A binder for this site on RNA polymerase subunit sigma-70 from Erysipelotrichaceae faced a mixed chemical problem. Aromatic rings and leucines lay beside arginines and a lysine, whose long stalks can rest against nonpolar groups while their charged tips need water or an acidic partner. An adjoining loop offered backbone groups for hydrogen bonding.

Target sequence: MTPKEFLNQPFELNKEIERKKRKAADYREMMVVAKSPGFEEHNNSNPSTESSALRYLNKAMELEDEVVEDYKELEKVKREVDEAIEQVEDFKLQKVLRCRYVCLMSIRQMSDYLGYSPRWTKRLNNQAVEDFEKSHPQATPKPLPVPLSRV

The starting design, a 91-residue minibinder: MSDDYSDEAQDFAEDLIEDFESAGAGENDPGSLNPDNEMIDYYIEEADKLSPEDRAQIAELVEEFLRENPDLNPITERMIREFLEKLRSLQ

Backbone model:
């Protein structure tokens, strides 16, 4: 796993959390439609099958439970990334990396916070990532899958 | 577009001045970058991509800023003057 992939873990997990939340909301909407008496497709008007509404509810609840666990994992991954960032000697670059990869700020939010133009903020972030890559933190990050190349 | 300056030259000069003022106002951190060298080189790199007319307009805008601000932060002033010197060398 590359240092850049390590830094991006909170972003990727946060994106997955947001996707699951949206999908759960879609299932809850489908549940409401399936319960509507007027235009509802009565797939199981009677006793030999479960209602479509209950199936949609169960799918939504499964995703919502996953989201709860994913938030716990996100906090853990943010802590691991923050600990690796502490190995970077340049305090200004540490601050940039924390803004971007722990606090998950956009370049625009960082520009406003740091007081630089967006063009310099983006350049500074690229430099901070390069310095992180050079230090190659000795911590073995948790990649998504366990890569065989490690052994 | 005040008068004769292109939008590109005005935006460039505004961004440059904002960044050089922020760099000059910042506290020195022993572990931090040397922003005057890297920031200046970045802006020179970006200026090299522009037309000779835009570069001339940027130089004029930045020189006007120096004249309007005689008590500028010494670090910011040094960075601006170094930028102007390097910009002239591009030609």
């Amino acid at each position: 796993m590359t240092p850049k992939e390590f830094l991006n873990q909170p972003f990727e997990l946060n994106k997955e959390i947001e996707r699951k939340k949206r999908k759960a909301a879609d299932y809850r909407e489908m549940m409401v439609v399936a319960k509507s008496p007027g235009f509802e497709e009565h797939n199981n008007s009677n006793p030999s099958t479960e209602s479509s509404a209950l199936r949609y509810l169960n799918k939504a609840m499964e995703l919502e439970d996953e989201v709860v666990e994913d938030y716990k994992e996100l906090e853990k991954v943010k802590r691991e990334v923050d600990e690796a960032i502490e190995q970077v000697e340049d305090f200004k670059l540490q601050k940039v990396l924390r803004c971007r990869y722990v606090c998950l700020m956009s370049i625009r939010q960082m520009s406003d916070y740091l007081g630089y133009s967006p063009r310099w903020t983006k350049r500074l972030n690229n430099q901070a990532v390069e310095d992180f890559e050079k230090s190659h933190p000795q911590a073995t990050p948790k990649p998504l899958p366990v890569p065989l190349s490690r052994v | 577009m005040s008068d004769d300056y292109s939008d590109e030259a005005q935006d460039f000069a505004e961004d440059l001045i904002e960044d050089f003022e922020s760099a000059g106002a910042g506290e020195n951190d022993p572990g931090s970058l040397n922003p005057d060298n890297e920031m200046i080189d970045y802006y020179i790199e970006e200026a090299d991509k522009l037309s000779p007319e835009d570069r001339a307009q940027i130089a004029e805008l930045v020189e006007e800023f120096l004249r309007e601000n005689p008590d500028l932060n010494p670090i910011t002033e040094r960075m601006i003057r170094e930028f102007l010197e390097k910009l002239r060398s591009l030609q």

Every structure here was computed, and each binding change reflects how a predictive model judged the interface, not a measurement.

In the starting model, the binder's first helix set D15 against target R119, and D19 and S22 against the target loop of G115, Y116 and S117. From its second helix, M39, Y42 and Y43 together covered target Y116, R119, W120 and R123. Each mutant was compared with the baseline, the best design up to that point. Edits always refer to binder residues.

## Mutant 1: Y42F

Y42F scored above the starting design. In the second helix, tyrosine and phenylalanine both lay against target R119, W120 and R123, so the contacts did not explain the gain. The hydroxyl had made no evident hydrogen bond to the target, and a plain ring may have better suited a position between a tryptophan and arginine stalks. This mutant became the baseline.

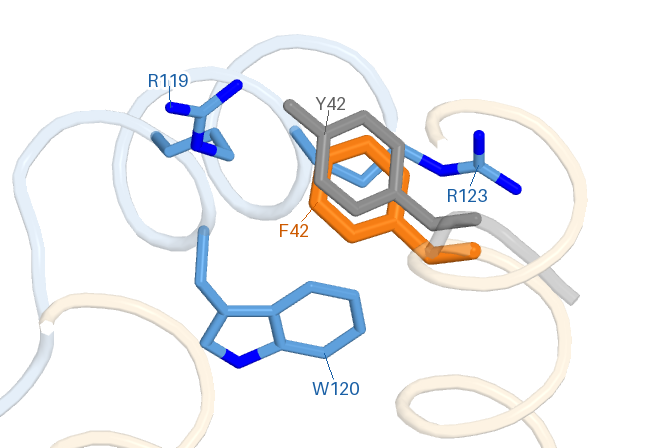
Y42F beside target R119, W120 and R123, with the old side chain in gray, the new one in orange and target residues in blue. Only one of the repeated predictions is pictured each time, with dashes for its possible hydrogen bonds; the text goes by what most predictions agree on, which may be fewer bonds.

## Mutant 2: S22Q

With S22Q, predicted affinity was essentially unchanged. The serine, in the first helix, had hydrogen-bonded to the backbone of target G115 and touched Y116. The longer glutamine reached the backbone of target L114 instead and rested on G115 and Y116. One hydrogen bond replaced another, apparently an even trade, and the baseline kept its serine.

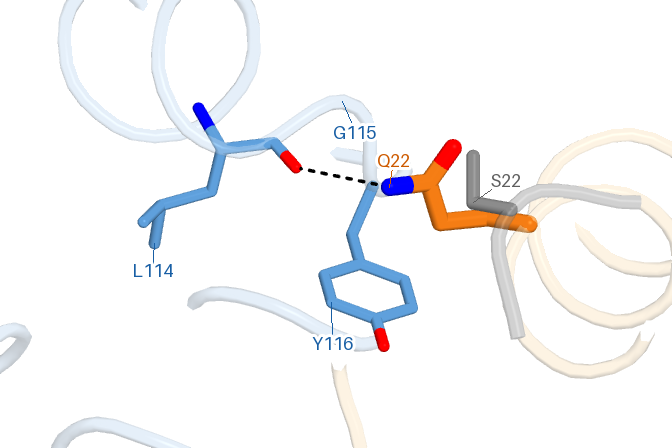
S22Q with target L114, G115 and Y116.

## Mutant 3: E8F, E38W

Together, E8F and E38W were predicted to destabilize the complex. In the first helix, E8 had only grazed target R119, and F8 found no lasting partner. In the second, E38 gave up its hydrogen bond to target Q127, while W38 spread across target W120, R123, L124 and Q127. The broader contact brought no net benefit. The lost bond, the bulky ring or the removal of acids near a basic surface could each have contributed. Neither edit was kept.

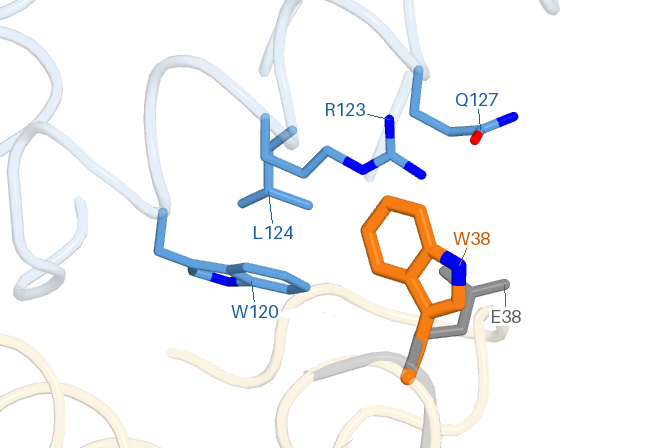
E38W with target W120, R123, L124 and Q127.

## Mutant 4: E45V

E45V scored level with the baseline. The glutamate, in the second helix, had formed a salt bridge with target R123, whereas valine made no steady contact. That ion pair therefore seemed to contribute little, as is common when water competes for both charges. The baseline stood.

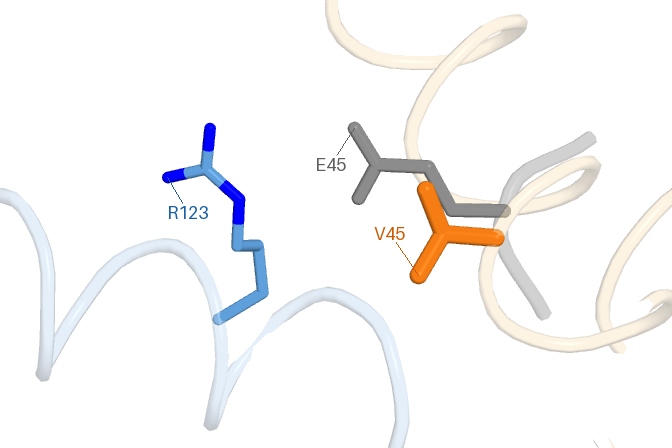
E45V with target R123.

## Mutant 5: G31S, M39F

The mutant carrying G31S and M39F was predicted to bind more weakly. Loop residue 31 went from no steady contact to brushing target K92. In the second helix, F39 met target Y116 and W120, as methionine had. Elsewhere, binder F12 settled against target R119, but binder D19 lost contact with target W120 and binder S22 no longer rested on target Y116. A rigid ring may have displaced the first helix, although the loss of a flexible glycine could also have mattered. Both edits were dropped.

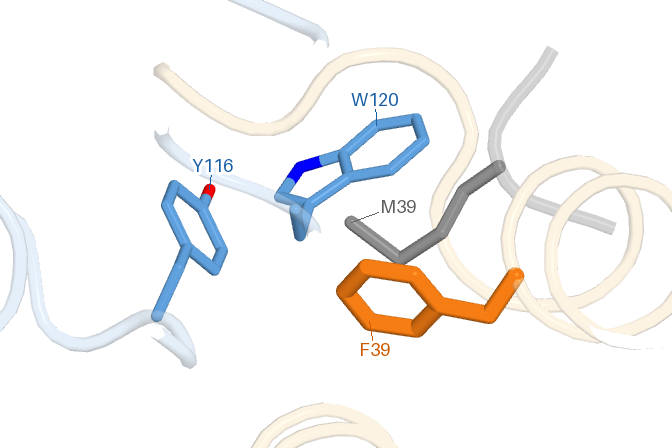
M39F with target Y116 and W120.

## Mutant 6: F12L, S22Q, S32G, E38M

Predicted affinity increased with F12L, S22Q, S32G and E38M. In the first helix, L12 lay against target R119, which phenylalanine had only skimmed, and Q22 again moved the hydrogen bond from the backbone of target G115 to that of L114. Loop residue 32 swapped a faint contact with target K92 for one with D90. M38 traded the hydrogen bond to target Q127 for contact with both W120 and Q127, and the unedited binder E46 gained a salt bridge to target R119.

Since S22Q alone had been neutral, the new nonpolar contacts at 12 and 38 were plausible sources of the gain, but neither was isolated. All four edits entered the baseline.

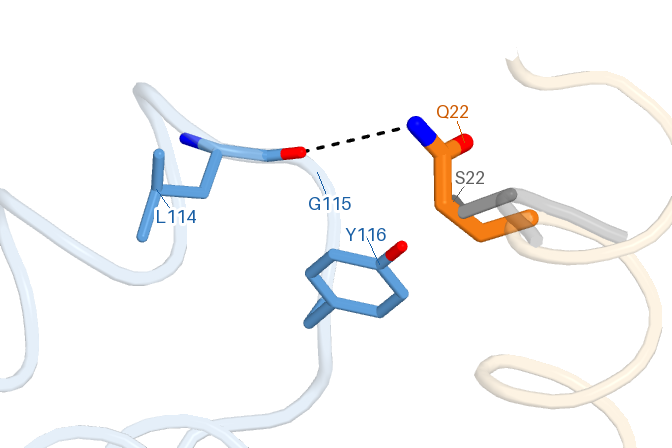
S22Q with target L114, G115 and Y116.

## Mutant 7: D3E, M39A

D3E with M39A scored far below the baseline. The binder could no longer be placed reliably, so there were no new contacts to read. D3, near the N-terminus, had had no steady target partner, while M39 had lain against target Y116 and W120. Cutting that side chain to a methyl group was the likelier cause. The pair was discarded.

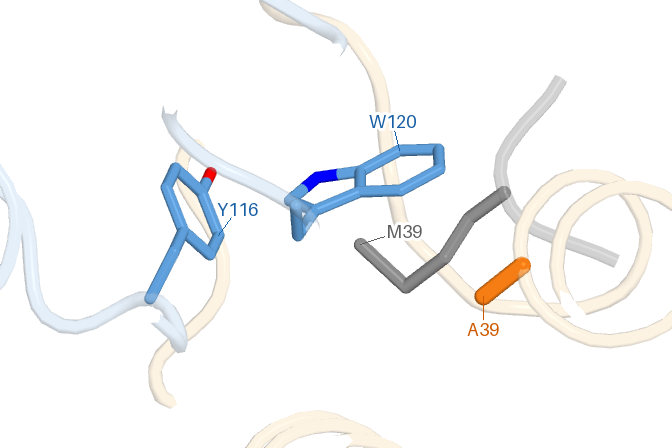
M39A with target Y116 and W120.

## Mutant 8: L12F, Q22S, A25P, F42Y

Combining L12F, Q22S, A25P and F42Y sharply decreased predicted affinity. The modelled arrangement was too uncertain to interpret. Three edits restored starting residues, undoing the changes beside target R119, the L114–Y116 stretch and W120. A25 had made no steady target contact, but it sat in the first helix, where proline lacks the backbone NH needed for helical hydrogen bonding. Distortion there may have compounded the reversions. The baseline was retained.

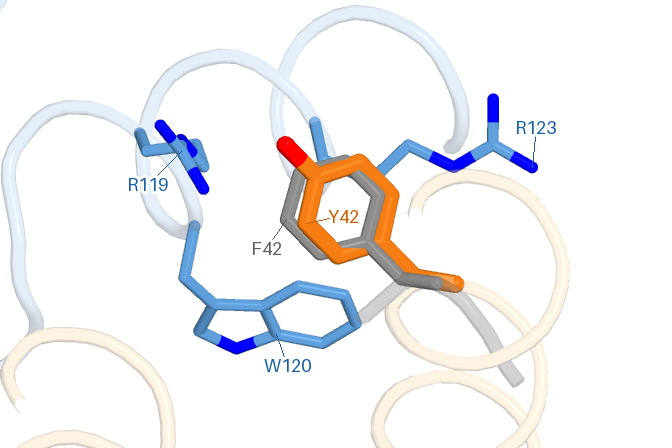
F42Y with target R119, W120 and R123.

## Mutant 9: L12R

On its own, L12R was predicted to destabilize the complex severely. Leucine had rested against target R119, and with arginine no dependable binding geometry emerged. The edit probably put a positive charge next to another, where binder D15 and E46 had been supplying negative ones. Leucine stayed.

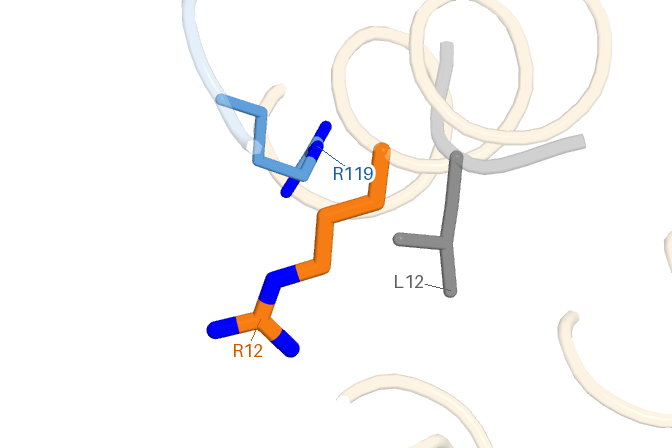
L12R near target R119, with the mutant laid onto the earlier design's pose.

## Mutant 10: Q22R, D29E, G31S, M39K

The set Q22R, D29E, G31S and M39K scored well below the baseline by a wide margin. Its placement on the target was unresolved. Previously, Q22 had bonded to the backbone of target L114, loop residue D29 had touched target K92, and G31 had had no regular partner. M39K put a charge where methionine had met target Y116 and W120, and two added positive charges seemed ill suited to a basic site. The causes could not be separated, and nothing was carried forward.

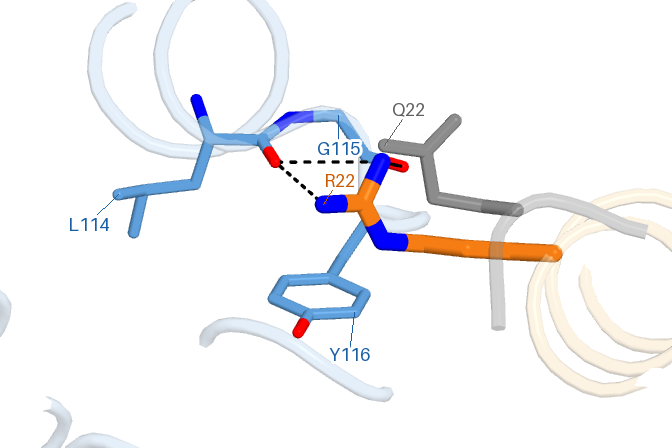
Q22R with target L114, G115 and Y116.

## Mutant 11: P35M, Q91N

With P35M and Q91N, the design was predicted to bind more tightly. Proline, at the start of the second helix, had scarcely reached target K92. Methionine extended over target K92, L93 and L124, giving the two leucines a nonpolar partner. The binder's C-terminal residue 91 had no steady target contact in either form, so P35M probably accounted for the gain. Both edits joined the baseline.

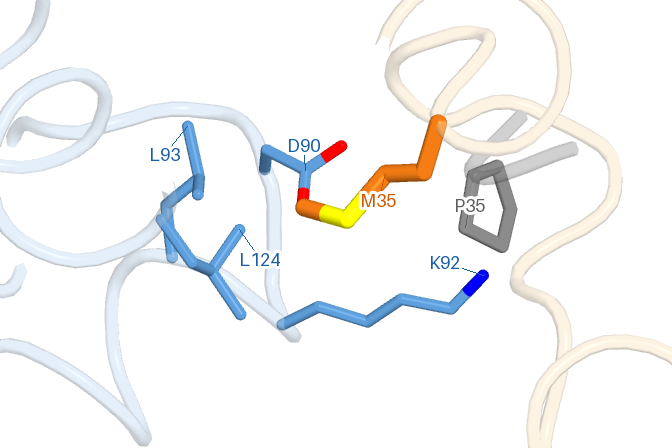
P35M with target D90, K92, L93 and L124.

## Mutant 12: N28D

N28D left predicted affinity about where it was. The loop asparagine had had no stable partner, and aspartate formed a salt bridge with target K92. As at binder position 45, a peripheral ion pair appeared to be worth little. The edit was not adopted.

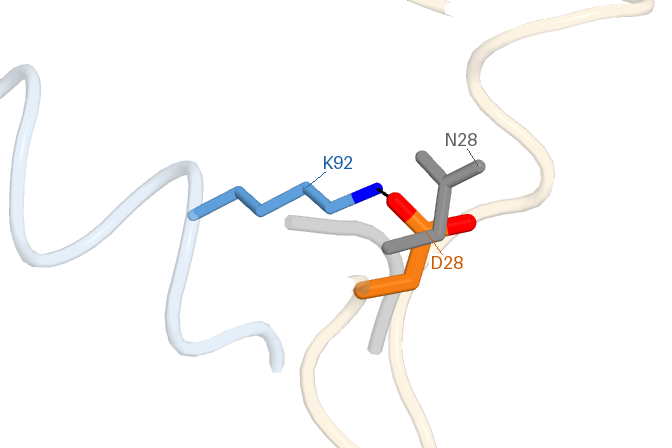
N28D with target K92.

## Mutant 13: Q22S, N28D, L33I, M35P

Q22S, N28D, L33I and M35P together scored below the baseline. S22 returned to the backbone of target G115, and D28 formed no salt bridge this time. In the loop, I33 only brushed target D90 and L93, as leucine had, and also D131. P35 lost target L93 and L124, keeping just a glancing contact with K92. Because exchanges at 22 and 28 had been neutral singly, losing the methionine was the most plausible explanation. The baseline held.

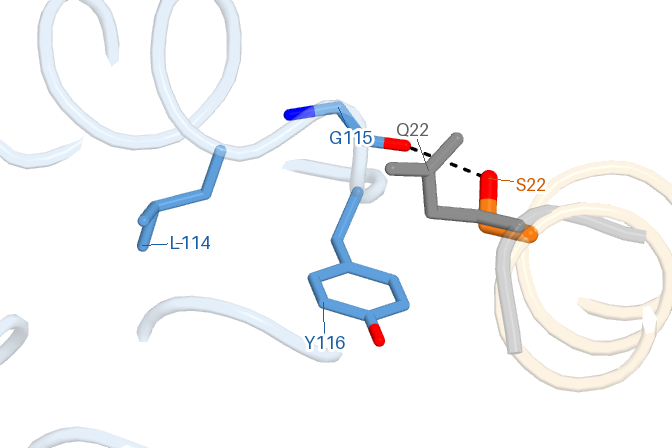
Q22S with target L114, G115 and Y116.

## Mutant 14: D3E, M39A

Applied to the newer baseline, D3E and M39A again caused a large decrease in predicted affinity. This time the contacts could be read. Residue 3 stayed clear of the target, A39 kept target W120 but lost Y116, and binder M35 lost target L93. This suggested that M39 both covered the aromatic pair and helped seat the start of its helix. The edits were set aside.

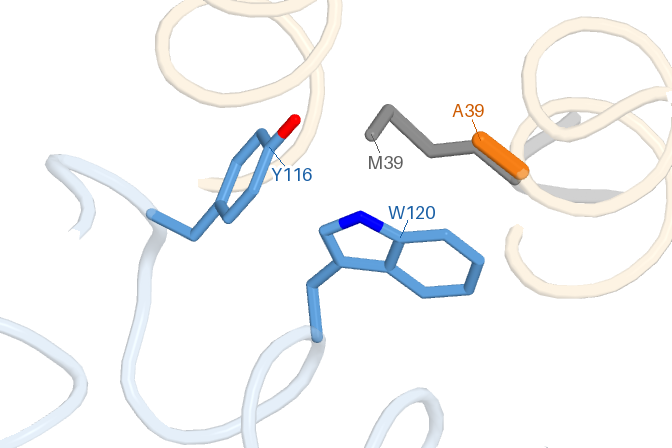
M39A with target Y116 and W120.

## Mutant 15: E18K, E27R, M38I, F42V

Weaker binding was predicted for E18K, E27R, M38I and F42V. In the first helix, K18 added target Y116 to the contact glutamate had made with S117. Loop residue 27, formerly just grazing target K92, now held a like charge near it. The shorter, branched I38 lost target Q127, V42 lost target R119, and binder L12 also left R119. Binder M35 gained target W120, and binder E45 and E46 formed salt bridges with target R123, but these evidently did not compensate. Repulsion and thinner coverage of R119 were both possible causes. None of the four was kept.

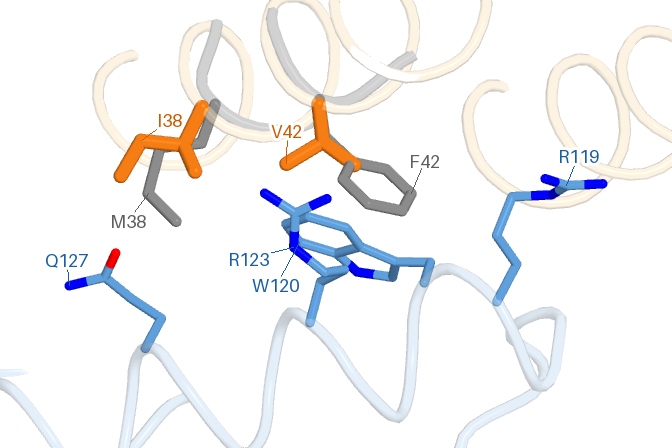
F42V and M38I with target R119, W120, R123 and Q127.

## Mutant 16: Q22R, E27A, N34E, M39A

A mutant with Q22R, E27A, N34E and M39A scored far below the baseline. R22 preserved glutamine's contacts, including the hydrogen bond to the backbone of target L114. In the loop, A27 lost a slight contact with target K92, and residue 34 remained unengaged. A39 again lost target Y116, and binder M35 again lost target L93. Binder D19 also stopped touching target Y116, while binder E45 gained a salt bridge to target R123. The repeated pattern pointed to M39A without isolating it. The baseline was unchanged.

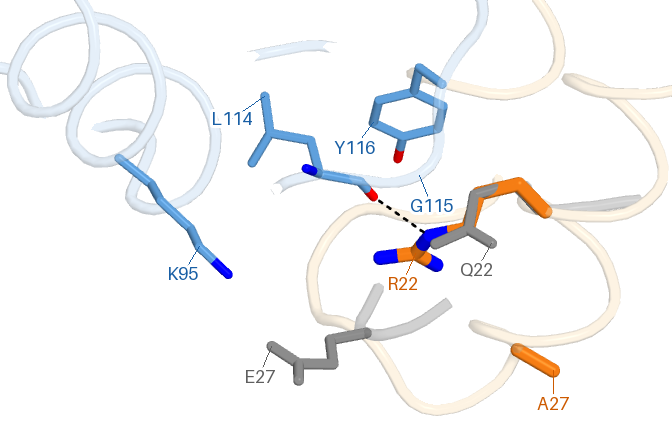
Q22R and E27A with target K95, L114, G115 and Y116.

## Mutant 17: D15Y, E27S, M38Y, E46Y

D15Y, E27S, M38Y and E46Y were predicted to destabilize the complex greatly. No trustworthy bound structure resulted. D15 and E46, one on each helix, had both formed salt bridges with target R119, and D15 had also touched target S117. E27 had lightly contacted target K92, and M38 had lain on target W120 and Q127. Removing both acidic partners of R119 was a likely cause, though three bulky rings may also have crowded the interface. These edits were not retained.

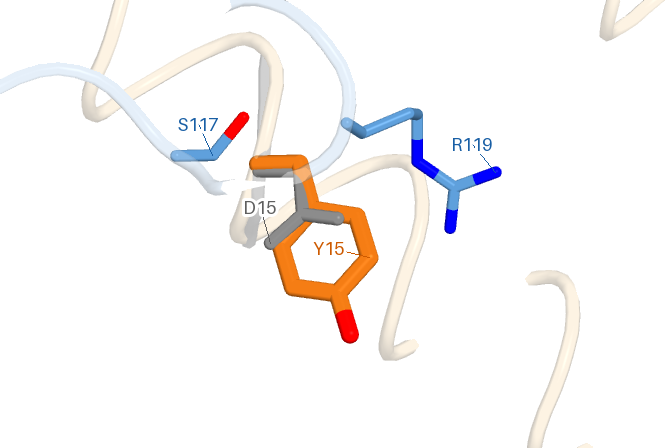
D15Y near target S117 and R119, with the mutant laid onto the earlier design's pose.

## The resulting design

The best design was mutant 11, carrying F12L, S22Q, S32G, P35M, E38M, Y42F and Q91N. It scored far above the start, and its interface was predicted with confidence.

Final sequence: MSDDYSDEAQDLAEDLIEDFEQAGAGENDPGGLNMDNMMIDFYIEEADKLSPEDRAQIAELVEEFLRENPDLNPITERMIREFLEKLRSLN

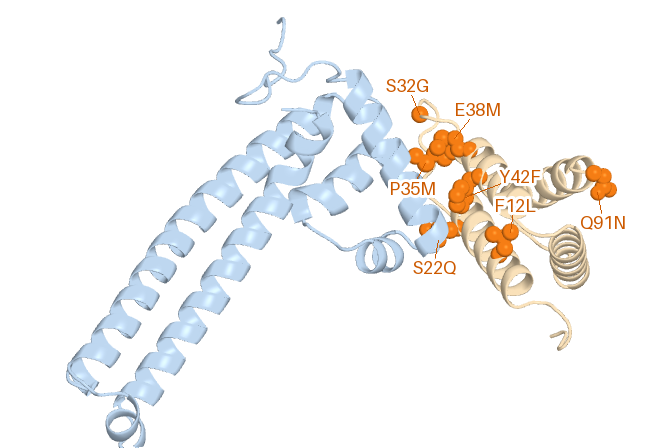
The whole final complex, with the target in pale blue, the binder in pale orange and side chains that differ from the start as orange spheres.

## What the predictions favored

The predictions favored nonpolar side chains along the binder's second helix: M35 against target K92, L93 and L124, M38 against target W120 and Q127, M39 against target Y116 and W120, and F42 against target R119, W120 and R123. Only the preference for phenylalanine over tyrosine at 42 was isolated, but every mutant that replaced one of these methionines scored lower.

Target R119 was best served by both kinds of chemistry, with binder L12, F42 and Y43 alongside it and binder D15 and E46 pairing with its charge. The target loop took polar partners. Binder D19 and Y43 hydrogen-bonded to its S117, which binder E18 also touched, and either serine or glutamine at binder position 22 could reach the nearby backbone. Those roles for D19 and Y43 rested on the models alone, since neither was edited.

The predictions argued most directly against arginine at binder position 12. From combined edits, they also disfavored small, charged or aromatic residues at 39, aromatic rings at 38, proline at 25 or 35, and loss of the acids around target R119. Peripheral salt bridges to target K92 or R123 made little predicted difference.